# Editing a nanobody against RNA 2'-phosphotransferase

How do you grip a surface that is oily in the middle and polar around the edges? This site on RNA 2'-phosphotransferase from Paenibacillus offers leucine, isoleucine and valine among glutamines and charged side chains. A binder has to cover the former while leaving the latter with water or hydrogen-bond partners. All structures and binding outcomes here come from computation, not measurement.

The target: MDKKTELSLSKFISKVLRHEAKRFGLDQDEDNFVNLTQFIQVIRQEFTGSASIVDIQYLLTSSEKQGIKRFQIEGDKVRATYKHTWKKGKQLNDNFTNDEL

The starting nanobody: QVQLQESGGGLVQAGGSLRLSCAASGTLDNVVGEGWYRQAPGKERELVASILFFGNIYYADSVKGRFTISRDNAKNTVYLQMNSLKPEDTAVYYCAVHELDIYKNGEPKEYWGQGTQVTVSS

Structure prediction before any mutation:
């Protein structure tokens, strides 16, 4: 996967998980996790470039910003990482914006 | 299309070991991941271990260090090696494959095995 597509894909992944899960029919649990397989379906259907299942999984496991993993996979579920204002059961708002997409 | 056949369950004393196998027949296309789930009487089914198509591995906290998931691609088989078994591990164990269905616009599709009983006596 070339670097332009990789960057575009990682930005799209982040936008969906951080801001638009509901728009794409992804139900977040109380810890902001969505189902991994459904998430990958959404990315493959909605991303304008070419993205394989392997490419999406690689980015979900390897993408970092300033040494911090941008996403978390726990078995069959996935979420974006929130670094400053996340509190369990009480998300400060905002579309928490310290992480740019 | 895909059929999963589990084997290797049984009765074992606490501290013992079992190895579960899940052989898949048919074509596995667009696999997201494969996993072992378990369900004890009166409890909800829980994910025990999984392996993504890319190779990322997950274990539930209750089994870390005791269970190992692995895959043999040539045999199309996923294994769960269970060591240091405890009575709390008693459950029906199910293997599952999660994929995207190429014939239904990439919708999620799950295949499940029939389940194999693991009973750990104290």
């Amino acid at each position: 996967m070339d670097k332009k597509t990789e960057l575009s894909l990682s930005k799209f992944i982040s936008k969906v998980l951080r801001h638009e899960a509901k728009r794409f029919g992804l139900d977040q649990d109380e810890d902001n996790f969505v189902n991994l397989t459904q998430f990958i379906q959404v990315i493959r259907q909605e991303f304008t470039g070419s993205a394989s299942i392997v490419d999406i999984q690689y980015l979900l496991t390897s993408s970092e910003k300033q040494g911090i993993k941008r996403f978390q996979i726990e078995g069959d579920k996935v979420r974006a990482t929130y670094k400053h204002t996340w509190k369990k059961g009480k998300q400060l708002n905002d579309n928490f914006t310290n992480d740019e997409l | 299309q895909v059929q999963l056949q589990e084997s290797g369950g049984g009765l074992v004393q606490a501290g013992g070991s079992l190895r579960l196998s899940c052989a898949a027949s048919g074509t596995l296309d667009n696999v997201v991941g494969e996993g072992w789930y378990r369900q004890a009487p009166g409890k909800e089914r829980e994910l025990v271990a999984s392996i993504l198509f890319f190779g990322n591995i997950y274990y539930a906290d209750s089994v870390k260090g005791r269970f190992t998931i692995s895959r043999d691609n040539a045999k199309n088989t996923v294994y769960l090696q269970m060591n240091s078994l405890k009575p709390e591990d008693t459950a029906v164990y199910y293997c599952a494959v999660h994929e995207l269905d190429i014939y239904k616009n990439g919708e999620p599709k799950e295949y499940w095995g029939q389940g194999t009983q693991v009973t750990v006596s104290s």

Numbering runs sequentially along each chain, without an antibody scheme. The nanobody's CDR1 and CDR3 loops meet helical target residues, including T37, I40, Q41 and I53. Its CDR2 loop spans from the target's V54 and Q57 to the strand carrying I73 and E74. Each candidate is made from the best design so far, the incumbent, and compared with it.

## L52A

What would you expect from L52A in CDR2? Expect much weaker binding. The binder's L52 rests against target L36, Q57 and I73, and with alanine no reliable complex is predicted. A lone methyl group probably cannot fill the space between these helix and strand residues.

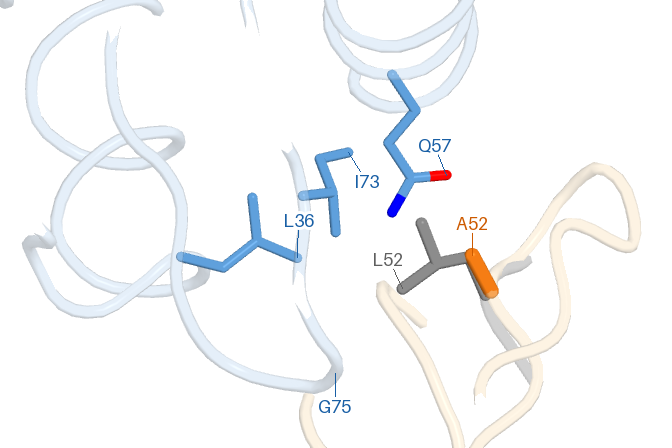
L52A is laid onto the earlier pose beside target L36, Q57, I73 and G75, with the old side chain gray, the new one orange and target residues blue. Here and below, any dashes link polar atoms that lie close in one sampled model; the discussion ignores those that don't recur across predictions.

## P108L

Does P108L in CDR3 make the binder stick better? No, predicted binding is far worse. The proline lies against target T37, Q38 and Q41, while the leucine version cannot be placed with confidence. Proline is compact and restrains the backbone, so leucine may both crowd the helix and relax the loop.

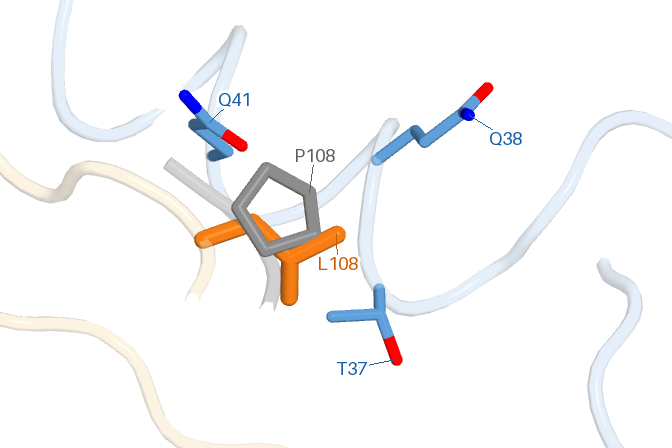
P108L is shown with target T37, Q38 and Q41.

## H98Q

Does H98Q in CDR3 undermine what the incumbent does well? Yes, predicted binding weakens. Histidine only grazes target T37, whereas glutamine presses against it and forms a hydrogen bond.

Elsewhere, CDR3 gains contacts with target R44, but binder V32 loses target I53 and binder L52 loses target Q57. Those losses may outweigh the gains, though the contacts do not settle it. A new hydrogen bond has to be judged together with whatever shifts around it.

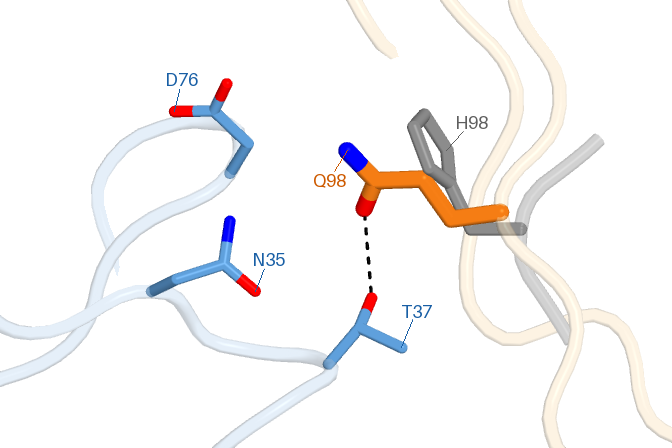
H98Q is shown with target N35, T37 and D76.

## P108Q

In the model, does P108Q tighten or loosen the complex? It loosens it greatly, and proline's fit against target T37, Q38 and Q41 gives way to an uncertain placement. A polar replacement now fares as poorly as an oily one, suggesting that the ring's shape or stiffness is what matters.

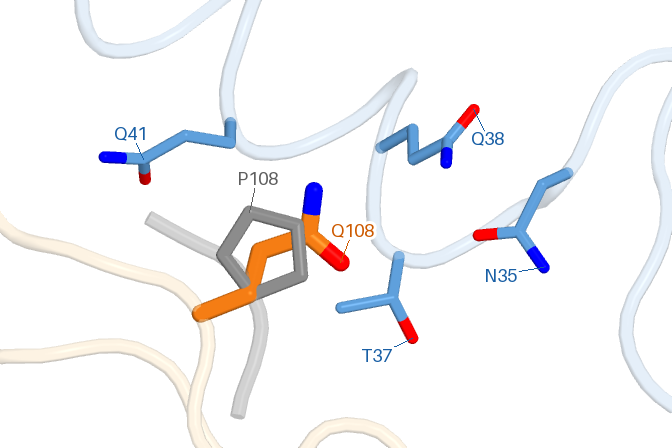
P108Q appears beside target N35, T37, Q38 and Q41.

## S50T+Y58N

Is S50T+Y58N in CDR2 favourable or unfavourable for binding? Strongly unfavourable, the prediction says. Binder S50 just brushes target G75, and binder Y58 covers target E74 and G75. The candidate yields no dependable arrangement. Removing the ring or adding a methyl group near the glycine could be responsible, and this pair cannot separate the two.

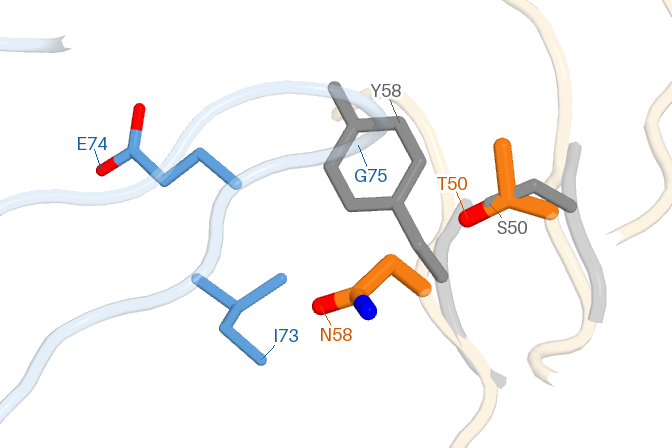
S50T+Y58N is shown with target I73, E74 and G75.

## Y58Q

What should happen with Y58Q alone on the binder? Expect far weaker binding, with no trustworthy bound structure. Glycine leaves the backbone exposed, so target E74 and G75 plausibly offer a flat seat for an aromatic ring, which flexible glutamine would cover poorly. Losing tyrosine could therefore explain the previous result too.

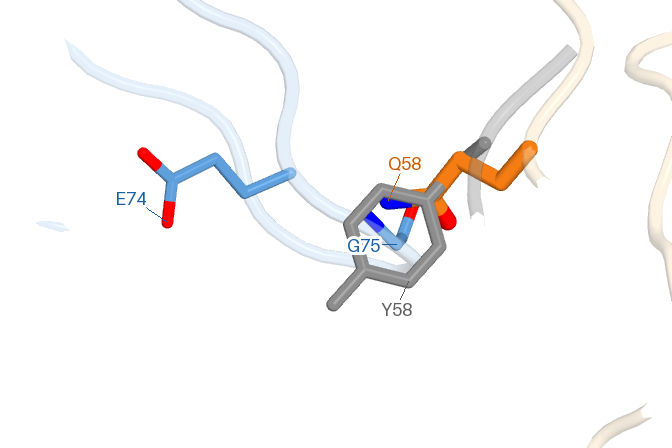
Y58Q appears beside target E74 and G75.

## L100F

Would you say L100F in CDR3 improves the grip? No, computed binding falls sharply. Leucine nestles among target I40, Q41 and I53, but with phenylalanine the model finds no convincing fit. Both are hydrophobic, so the likely difficulty is shape: a broad, rigid ring may not fit where a branched chain does.

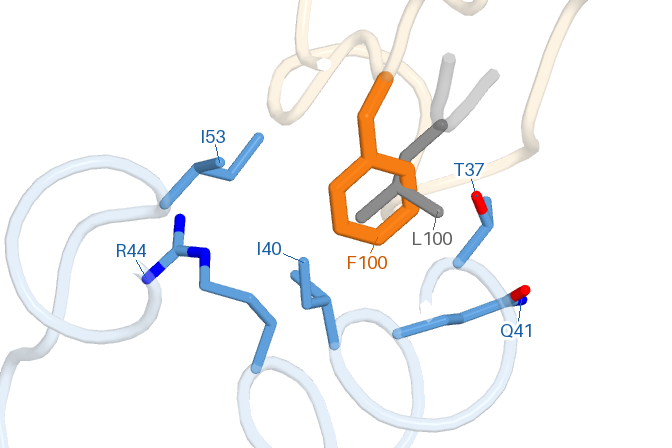
L100F is shown among target T37, I40, Q41, R44 and I53.

## N56Y

Does N56Y in CDR2 undercut the incumbent's strengths? No, it builds on them, and predicted binding improves. Asparagine contacts target T61, while tyrosine keeps that contact and also reaches target I73. The larger ring probably shields more nonpolar surface from water. N56Y is carried forward in the new incumbent.

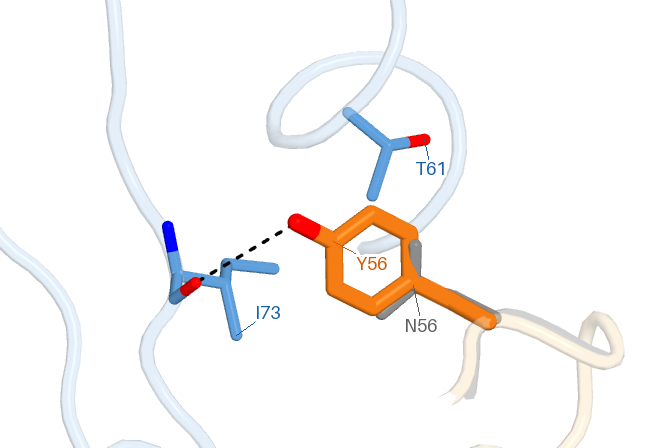
N56Y appears beside target T61 and I73.

## S50I+P108L

Does S50I+P108L tighten or loosen the modelled complex? It loosens it severely. The incumbent has S50 skimming target G75 and P108 against target T37, Q38 and Q41, but the candidate's contacts are too uncertain to read. P108L was already very damaging alone, so we learn little about isoleucine at binder position 50.

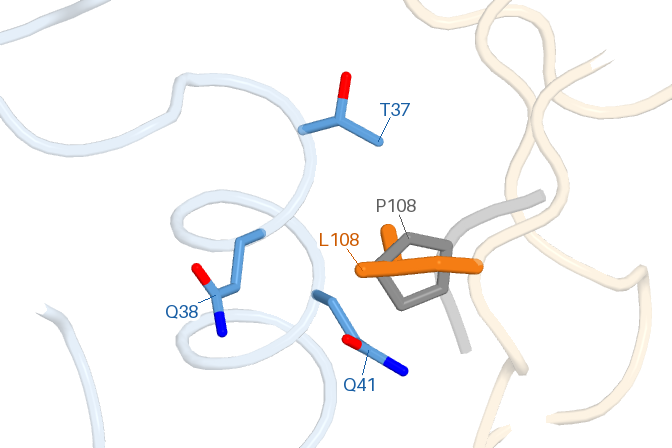
The P108L edit is shown with target T37, Q38 and Q41.

## N30E+F54L

Is N30E+F54L favourable or unfavourable? Favourable for predicted binding. In CDR1, N30 only brushes target R44 and I53, whereas negatively charged E30 forms a salt bridge with that arginine. In CDR2, F54 lies against target V54 and Y58, while L54 lies against target Q57 and Y58, with a backbone hydrogen bond to Q57.

Some packing is lost, between binder V32 and target L36 and T37, and between binder L52 and target I73. The charge pair is an appealing explanation for the net gain, but neither edit is tested alone. Both join N56Y in the incumbent.

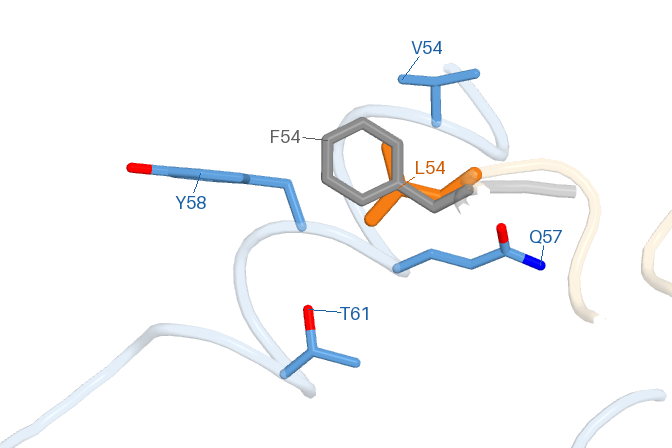
The F54L edit is shown with target V54, Q57, Y58 and T61.

## L52N+G106Y

What do you expect from L52N+G106Y? Expect a large drop in binding. Binder L52 sits against target L36 and Q57, but asparagine scarcely reaches target Q57 and T61, and nearby binder L54 loses its backbone hydrogen bond.

In CDR3, tyrosine turns a faint contact with target Q41 into hydrogen bonds with Q41 and R44 and packing against R44 and Q45. Given the L52A result, losing leucine is the likelier cause of the drop.

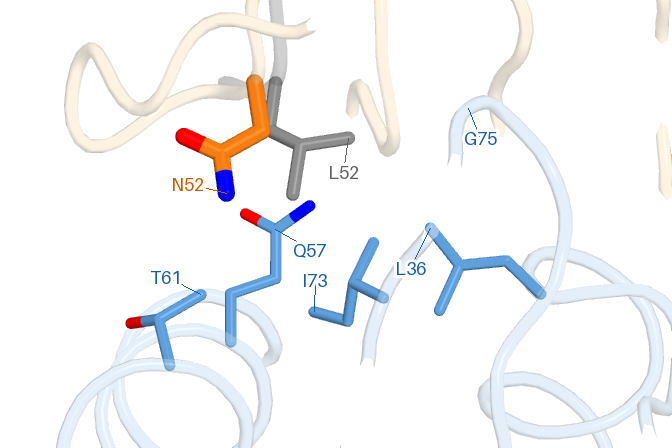
The L52N edit appears with target L36, Q57, T61, I73 and G75.

## F53Y

Does F53Y in CDR2 help the binder hold on? No, predicted binding stays roughly where it was. Either ring rests on target V54, and the added hydroxyl finds no new partner, perhaps because it faces water. The incumbent keeps F53.

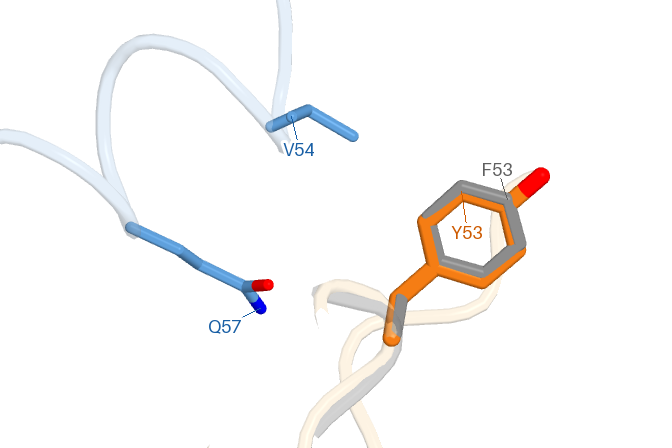
F53Y is shown beside target V54 and Q57.

## G106Y

Does G106Y by itself undermine the incumbent? No, it strengthens predicted binding. Glycine hardly meets target Q41, whereas tyrosine lies along target Q41, R44 and Q45 and makes a backbone hydrogen bond to Q41. These long polar side chains have carbon-rich stems and flat ends, which can suit a ring.

Nearby, binder L100 trades target I53 for T37 and I40, and binder V32 lets go of target I40. G106Y is carried forward, and its benefit here points to L52N as the burden in the earlier pair.

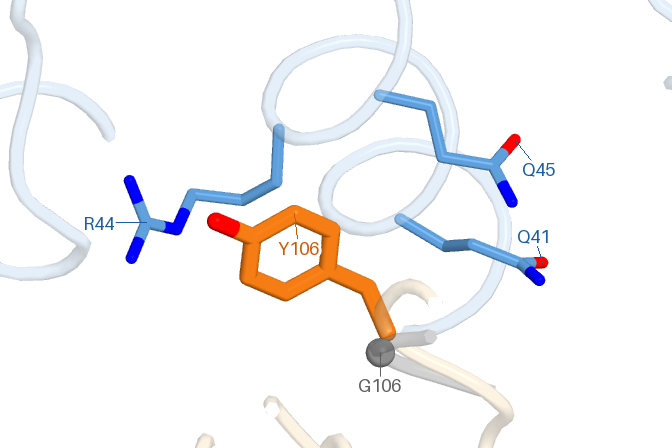
G106Y appears with target Q41, R44 and Q45.

## Y56N+L100V

Is the computed complex tighter or looser with Y56N+L100V? It is looser. Returning to asparagine gives up target I73 and most of the contact with T61. The shorter valine keeps target Q41 but loses T37 and I40. Binder V32 picks up target L36, T37 and I40, while binder Y106 loses its backbone hydrogen bond. Both edits shed packing, but since one reverses an earlier gain, valine's own cost is unclear.

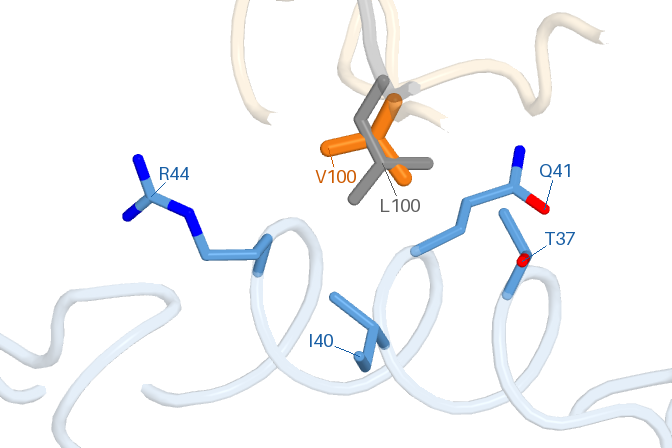
The L100V edit is shown with target T37, I40, Q41 and R44.

## V31W+V32Q

Would you call V31W+V32Q in CDR1 favourable or unfavourable? Highly unfavourable in the model. Binder V31 lightly touches target I53, while V32 packs against it and makes a backbone hydrogen bond to target Q57. No credible complex emerges after the edits. Tryptophan's bulk or glutamine's polarity beside an oily patch could each be to blame.

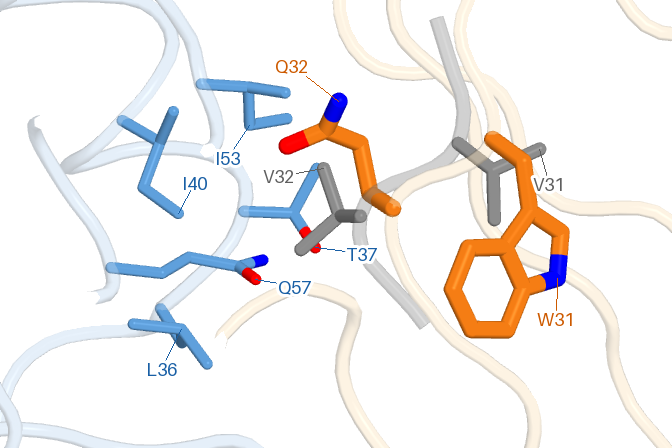
V31W+V32Q is laid onto the earlier pose near target L36, T37, I40, I53 and Q57.

## Y58H+L100R

What would Y58H+L100R do to the binder? Expect much weaker binding. Binder Y58 covers target E74 and G75, and L100 meets target T37, I40 and Q41, but the edited nanobody has no secure placement. Histidine offers a smaller, more polar ring, and arginine brings charge to a partly hydrophobic seat. Either could contribute.

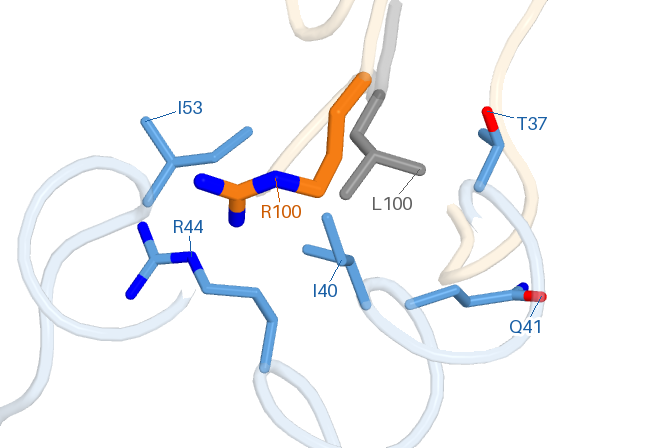
The L100R edit appears among target T37, I40, Q41, R44 and I53.

## What this target asks of a binder

The best design carries N30E+F54L+N56Y+G106Y. Its interface is modelled with confidence, and it is predicted to bind far better than the start.

Its sequence: QVQLQESGGGLVQAGGSLRLSCAASGTLDEVVGEGWYRQAPGKERELVASILFLGYIYYADSVKGRFTISRDNAKNTVYLQMNSLKPEDTAVYYCAVHELDIYKNYEPKEYWGQGTQVTVSS

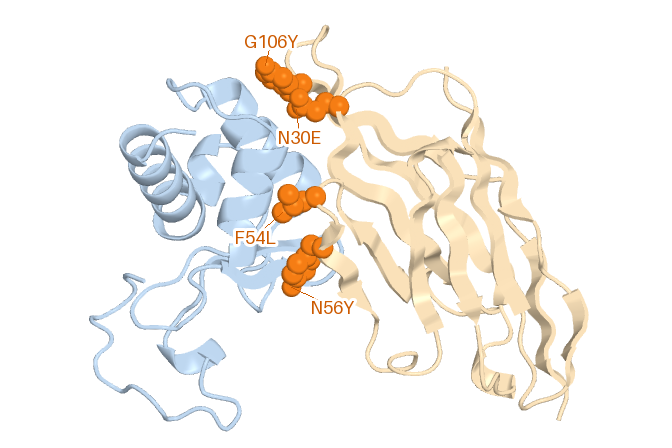
The whole final complex has the target in pale blue and the binder in pale orange, with side chains that differ from the start as orange spheres.

What should you keep? The predictions favour leucine at binder position 52 against target L36 and Q57, tyrosine at 58 over target E74 and G75, and leucine at 100 and proline at 108 along the helix bearing target T37 and Q41. Valine at binder position 32 also looks worth keeping, though it is only edited in a pair. The binder's framework residues Y37 and L47 meet target D76 and G75 respectively, but remain untested.

Where can you gain? The predictions favour tyrosines where small residues leave surface within reach: binder position 56 against target T61 and I73, and 106 against target Q41, R44 and Q45. They also favour the combination of glutamate at binder position 30, facing target R44, and leucine at 54. Binder position 53 accepts phenylalanine or tyrosine.

And what should you avoid? On the binder, the predictions argue against a small or polar residue at 52, giving up tyrosine at 58 or proline at 108, phenylalanine at 100, and glutamine at 98 despite its hydrogen bond. They favour preserving the closely fitted centre while extending contact around its edges.